User: The target is ribonuclease VapC.

Target sequence: MIVADTNVVSELMKDRPDPGVLTWAAALDQSEVTISVVTVQEIERGLSRLPAGRRQRTLTGRWHQVLEAYADTILVYDVPAAQAAATVLVHREKAGRPIALADAEIAGTCVSQDAALATRNTTDFTGIPGLTLIDPFA

Starting binder: LSKRDESKLGIKAYIYALKWKSFVNKNPKYSKAEKKRLRQYYINQIYEAARDFGVTDPKEQERVVREAFKAIQ

This is the structural model for those sequences.
């Protein structure tokens, strides 16, 4: 199972996505892919920030296709995910390499579910025990 | 075909339409005739994806293609 993080999902919603991301996404079995509820929050927040208009409506429509496709498999932020996320946060604080809360929550979700994380920013997640990383932008 | 499977097929079709737009339609090395032929290649990939989801009705396959190319505009 692969969790596509916020930057991967939003890249595929663009008019001109990165060619590597397109090639990677076209080769995937879509039944093996899902998203975290944290990504739902981040994308909804980003869409709400856009000016009202054609672009906001277009991106909202594309996003709703993603929601409909994965509604029953979206990974919740439950107790095991929160416990893993807390470990990630403290590990990175002690290393002097603090991680953003949303990224720790996504990483904790992936670790608790034994899911790989597909992300643009694999360097933000390096050294997290039990986390397999995929860089679709490479 | 479930509502979820329809949406997953729609995402796959959208991705193929985006590949054509990004790799072919915006590429000046391709002539107008080559762009049209390669568009049909990506449409055929969408038909194959539709068949893999069990969508065999040609009218429904055409709707999937049409919606994908509308979504990339």
């Amino acid at each position: 199972m692969i969790v596509a993080d916020t930057n991967v999902v939003s890249e595929l919603m663009k008019d001109r996505p990165d060619p590597g991301v397109l090639t990677w996404a076209a080769a995937l079995d879509q039944s093996e892919v899902t998203i975290s509820v944290v990504t739902v929050q981040e994308i909804e927040r980003g869409l709400s920030r856009l000016p009202a208009g054609r672009r906001q409506r277009t991106l909202t429509g594309r996003w709703h296709q993603v929601l409909e496709a994965y509604a029953d498999t979206i990974l919740v932020y439950d107790v095991p995910a929160a416990q893993a996320a807390a470990t990630v946060l403290v590990h990175r604080e002690k290393a002097g390499r603090p991680i953003a809360l949303a990224d720790a929550e996504i990483a904790g979700t992936c670790v608790s579910q034994d899911a790989a994380l597909a992300t643009r920013n694999t360097t933000d997640f390096t050294g997290i025990p039990g986390l397999t990383l995929i860089d679709p932008f490479a | 075909l479930s509502k979820r499977d329809e949406s997953k097929l729609g995402i796959k079709a959208y991705i193929y339409a985006l590949k054509w737009k990004s790799f072919v339609n915006k590429n000046p090395k391709y002539s107008k005739a080559e762009k049209k032929r390669l568009r049909q290649y990506y449409i055929n990939q969408i038909y194959e994806a539709a068949r893999d989801f069990g969508v065999t009705d040609p009218k429904e396959q055409e709707r999937v293609v049409r919606e994908a190319f509308k979504a990339i505009q």

Reply: Every structure and binding effect discussed here is predicted; none is measured.

User: Would a binder with lysine 8 to methionine and tyrosine 14 to arginine outcompete the starting design?

Reply: No, it is predicted to lose, so the start remains the parent. Both mutations lie in the binder's first helix. Neither design has a reliable placement on the target, so contacts cannot explain the loss.

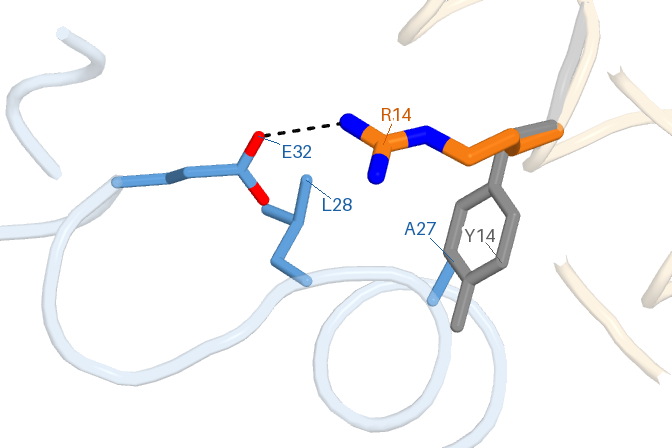
Tyrosine 14 to arginine near target Ala27, Leu28 and Glu32, with the old binder laid onto the new pose (old side chain gray, new orange, target residues blue). In every panel, a dashed line is a polar contact in that particular model; the discussion ignores those that don't recur across predictions.

User: Does serine 7 to threonine strengthen the binder's hold?

Reply: No, predicted binding weakens, and the parent stays. Threonine's branched side chain may suit the first helix less well, but the binding geometry remains uncertain.

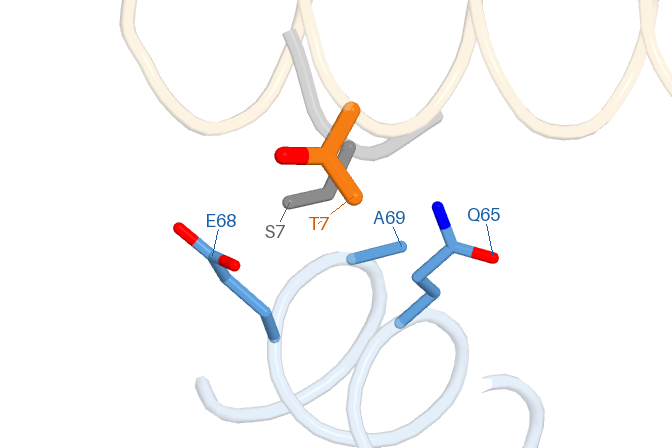
Serine 7 to threonine, with target Gln65, Glu68 and Ala69.

User: Does binding get worse or better with isoleucine 11 to asparagine?

Reply: Worse, the predictions suggest, so binder Ile11 stays. A hydrophobic side chain on the first helix becomes polar, though there is no dependable pose to show what that costs.

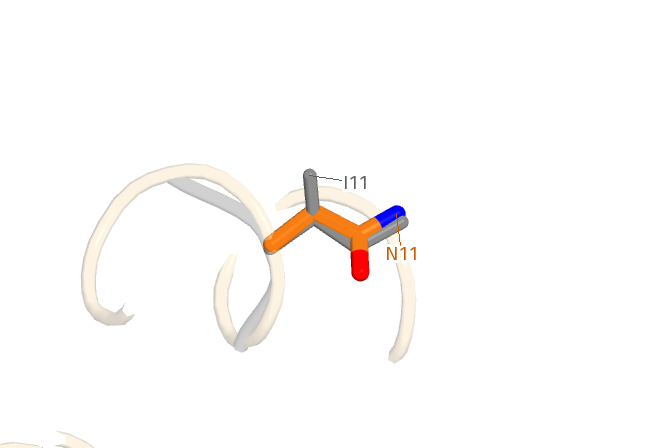
Isoleucine 11 to asparagine, with the old binder laid onto the new pose and no target residue close enough to draw.

User: Would leucine 18 to aspartate with lysine 26 to methionine outcompete the parent?

Reply: No, this mutant is expected to lose and is dropped. Its docking is also uncertain, and neither first-helix mutation can be blamed individually.

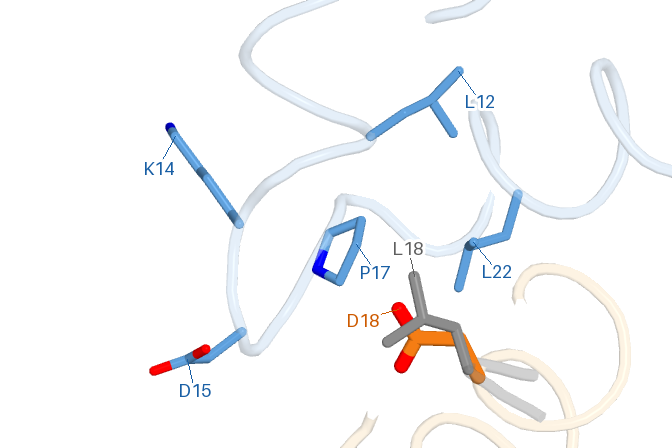
Leucine 18 to aspartate, with target Lys14, Asp15, Pro17 and Leu22.

User: Do serine 7 to alanine and lysine 26 to serine strengthen binding?

Reply: Yes, modelled binding strengthens, making this the parent. A credible pose now appears: binder Ala7 rests against target Glu68 and Ala69, and its backbone hydrogen-bonds to target Gln65. Binder Ser26 makes no consistent contact. Small, helix-favoring alanine plausibly suits this close approach, but the two mutations share the credit.

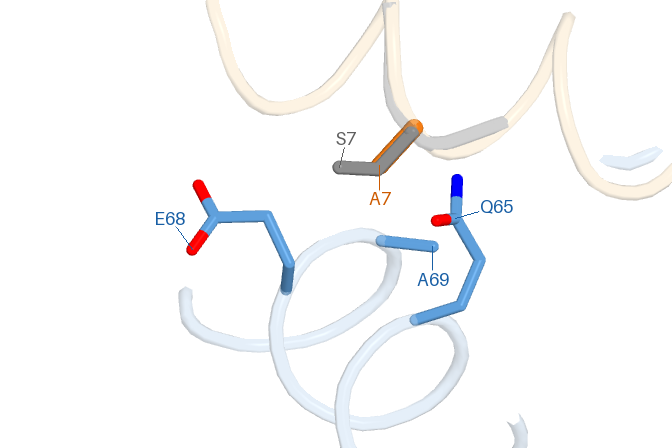
Serine 7 to alanine, with target Gln65, Glu68 and Ala69.

User: Is binding worse or better with leucine 18 to glutamine?

Reply: Far better, by prediction, and this becomes the parent. Binder Gln18 keeps leucine's packing against target Pro17 and Leu22 and adds a hydrogen bond to the target's Lys14 backbone. Binder Lys21 gains one to the target's Asp15 backbone, while binder Phe23 loses touch with target Leu22. Glutamine's neutral amide seems well suited to this target loop's exposed backbone.

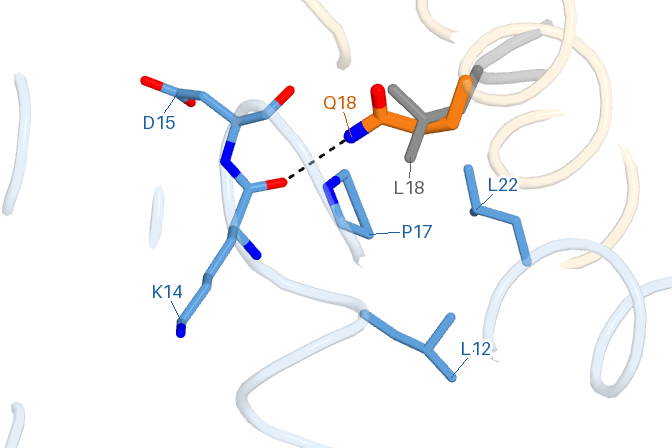
Leucine 18 to glutamine, with target Lys14, Asp15, Pro17 and Leu22.

User: Would glutamine 18 to tyrosine with phenylalanine 23 to leucine beat the parent?

Reply: No, it is predicted to lose heavily, so the parent stays. Previously, binder Gln18 bonded to the target loop and binder Phe23 touched target Pro19; the mutant has no trustworthy pose. Tyrosine may be too bulky here, although this pair alone cannot establish that.

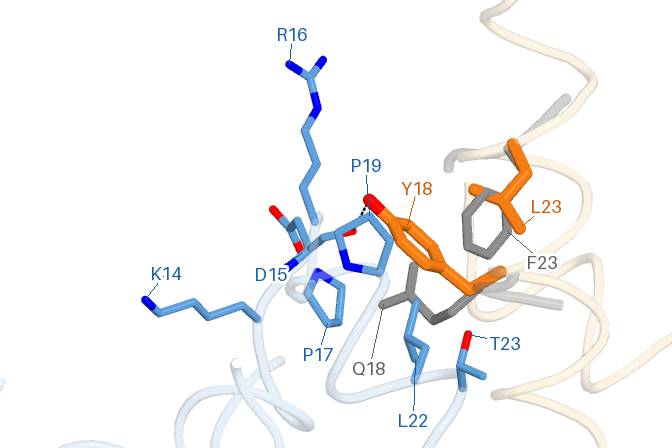
Glutamine 18 to tyrosine and phenylalanine 23 to leucine, with target Lys14, Pro17, Pro19 and Leu22.

User: Do arginine 4 to leucine and alanine 71 to tryptophan tighten the hold?

Reply: No, computed binding is much weaker, and both are dropped. In the first helix, binder Leu4 still touches target Asp72 but loses arginine's salt bridge to it, along with contact to target Ala69. In the third helix, binder Trp71 keeps the backbone hydrogen bond to target Arg62 and adds packing against target Gly61 and Gln65. Binder Ile11 and Gln73 also gain contacts. The lost charge pair may outweigh these gains, or tryptophan may fit poorly.

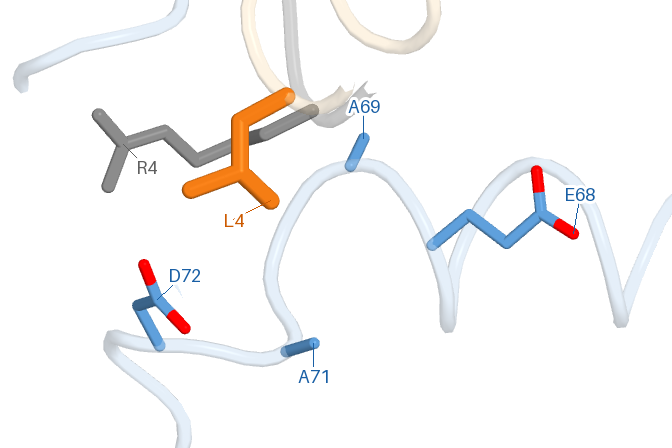
Arginine 4 to leucine, with target Glu68, Ala69 and Asp72.

User: Is binding worse or better with isoleucine 11 to serine and lysine 19 to leucine?

Reply: Much worse, as modelled, so neither is kept. Binder Ile11 sat against target Gln65 and Val66, whereas serine only grazes target Gln65 and Ala69. Binder position 19 touches target Leu22 either way, while binder Lys3, Lys8 and Lys12 lose contacts. A need for hydrophobic bulk at position 11 would also fit the earlier asparagine result.

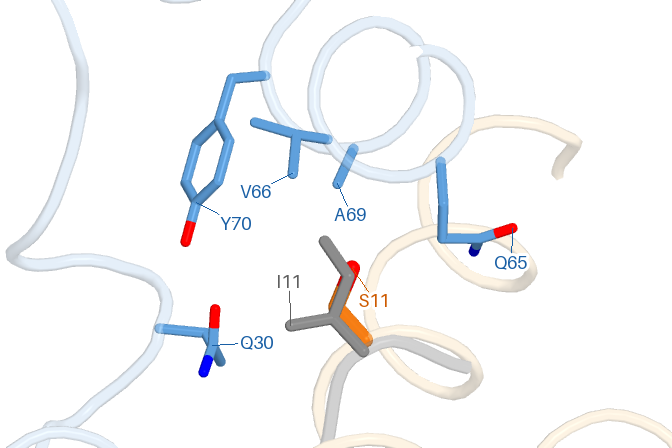
Isoleucine 11 to serine, with target Gln65, Val66 and Ala69.

User: Would lysine 8 to isoleucine with isoleucine 11 to asparagine outcompete the parent?

Reply: No, it is expected to fall far behind and is dropped. In the parent, binder Lys8 lies against target Ala69 and Tyr70, and its backbone bonds to target Gln30. The mutant cannot be placed reliably. Asparagine 11 already hurt on its own, but isoleucine 8 may contribute.

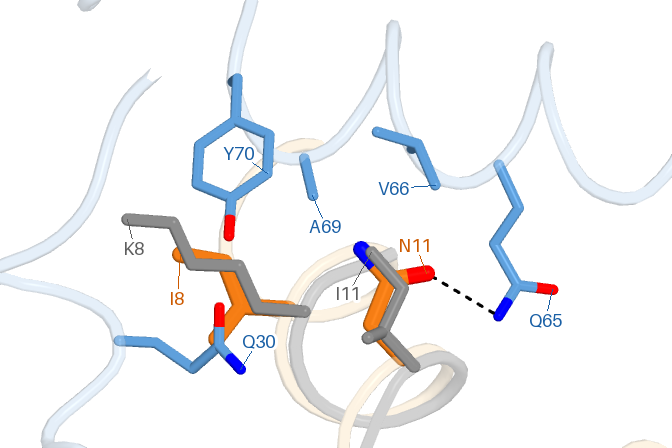
Isoleucine 11 to asparagine and lysine 8 to isoleucine, with target Gln30, Val66 and Tyr70.

User: Does phenylalanine 23 to leucine alone strengthen binding?

Reply: No, predicted binding stays roughly where it was, and the parent is retained. Either side chain meets target Pro19, so an aromatic ring seems unnecessary. This points to tyrosine 18 as the main problem in the earlier pair.

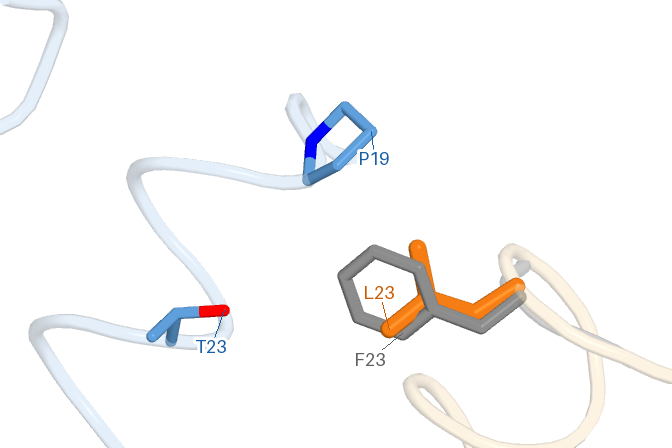
Phenylalanine 23 to leucine, with target Pro19 and Thr23.

User: Is binding worse or better with lysine 8 to arginine and phenylalanine 23 to methionine?

Reply: Better, the predictions say, and both carry forward. Binder Arg8 keeps lysine's contacts with target Ala69 and Tyr70, packs against target Gln30 in place of the backbone bond, and hydrogen-bonds to the target's Ala69 backbone. Binder Met23 still meets target Pro19, while binder Arg4 loses packing against target Asp72. Arginine's new bond could explain the gain, but neither mutation is tested alone.

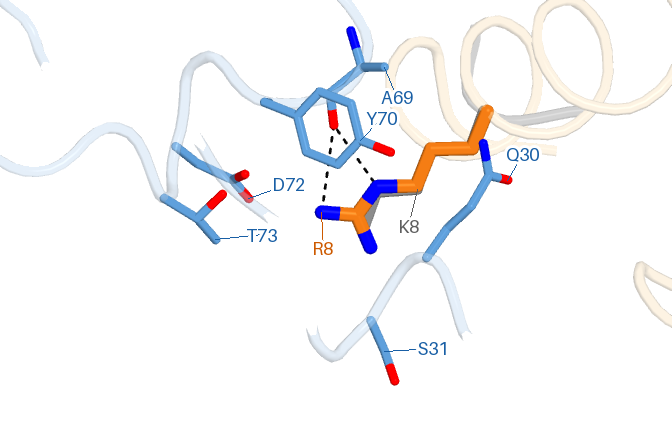
Lysine 8 to arginine, with target Gln30, Ala69 and Tyr70.

User: Would serine 22 to valine outcompete this parent?

Reply: Yes, it is predicted to win and becomes the parent. On the first helix, binder Ser22 only brushed target Asp15, Arg16, Pro17 and Leu22. Valine settles against target Arg16 and Leu22, probably giving their nonpolar portions a better partner.

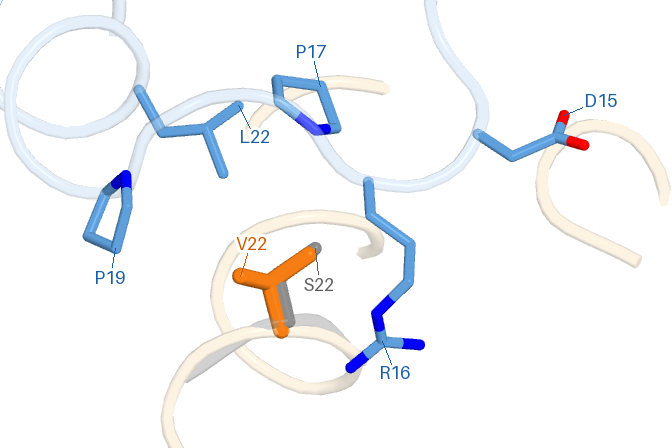
Serine 22 to valine, with target Arg16, Pro17 and Leu22.

User: Do valine 22 to aspartate and serine 26 to glutamate strengthen the hold?

Reply: No, modelled binding weakens sharply, so the parent stays. Both acids form salt bridges with target Arg16, replacing valine's packing and a hydrogen bond from binder Ser26 to that arginine. Binder Arg8 also loses packing against target Gln30, and binder Tyr14 loses its contacts with target Leu12 and Arg62. Charge pairing apparently cannot make up for the lost fit.

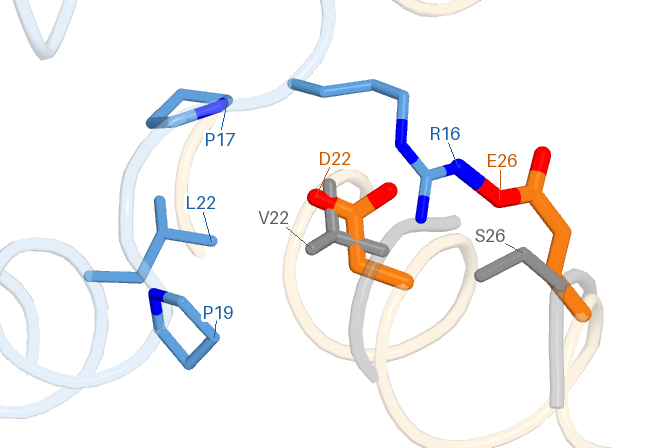
Valine 22 to aspartate and serine 26 to glutamate, with target Arg16 and Leu22.

User: Is binding worse or better with arginine 8 to phenylalanine?

Reply: Worse, by prediction, so arginine stays. The ring touches target Gln30, Ser31, Ala69 and Tyr70, but the parent's hydrogen bonds to target Gln30 and Ala69 disappear. Binder Ile11 also loses contact with target Val66, and binder Gln18 its bond to the target's Asp15 backbone. Packing alone seems insufficient here.

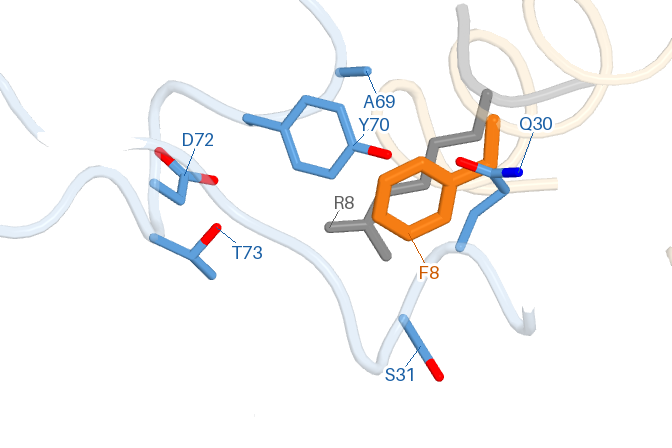
Arginine 8 to phenylalanine, with target Gln30, Ser31, Ala69 and Tyr70.

User: Would isoleucine 72 to threonine outcompete the parent?

Reply: Plausibly not; they are predicted to be evenly matched, and the parent stays. Either side chain on the binder's third helix only skims target Arg62, which probably leaves little to gain or lose.

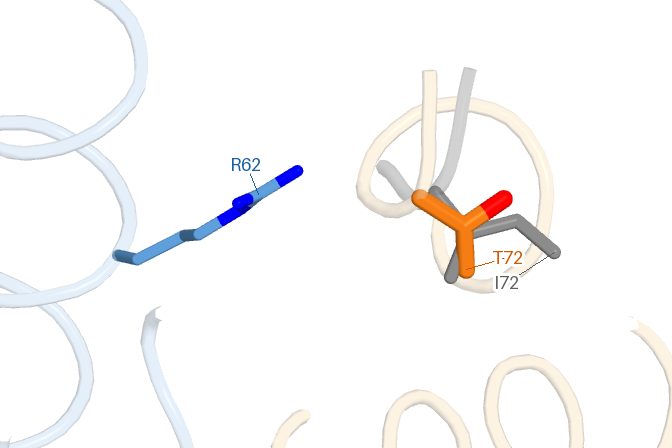
Isoleucine 72 to threonine, with target Arg62.

User: Which design is best overall?

Reply: The current parent, predicted to bind far better than the start. It carries the new residues Ala7, Arg8, Gln18, Val22, Met23 and Ser26.

Its sequence: LSKRDEARLGIKAYIYAQKWKVMVNSNPKYSKAEKKRLRQYYINQIYEAARDFGVTDPKEQERVVREAFKAIQ

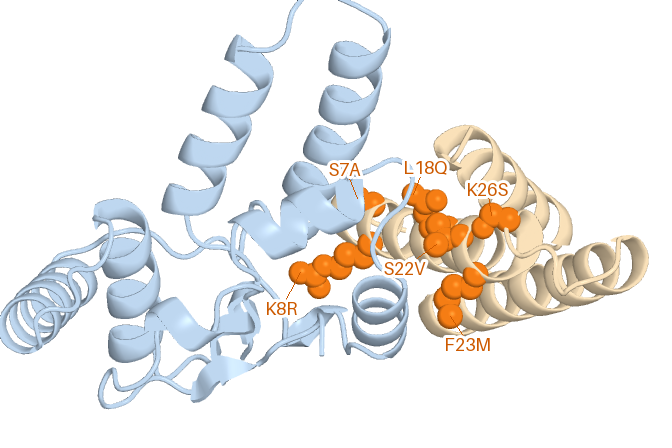
The whole final complex, with the target pale blue, the binder pale orange and side chains that differ from the start as orange spheres.

User: What does this target want from a binder?

Reply: The predictions favor an interface carried mainly by the binder's first helix. Facing the target stretch from Gln65 to Asp72, they favor a salt-bridging arginine at binder position 4, small alanine at 7, arginine that both packs and hydrogen-bonds at 8, and hydrophobic isoleucine at 11. The gains at 7 and 8 and the loss at 4 come from paired mutations, so those assignments are less certain.

Facing target Lys14 through Leu22, the clearest preferences are glutamine at binder position 18, bonding to the loop backbone, and compact, nonpolar valine at 22. Position 23 appears to accept several hydrophobic side chains against target Pro19.

The predictions disfavor threonine at binder position 7, phenylalanine at 8, small polar residues at 11, probably tyrosine at 18, and paired acids at 22 and 26, even though those acids form salt bridges.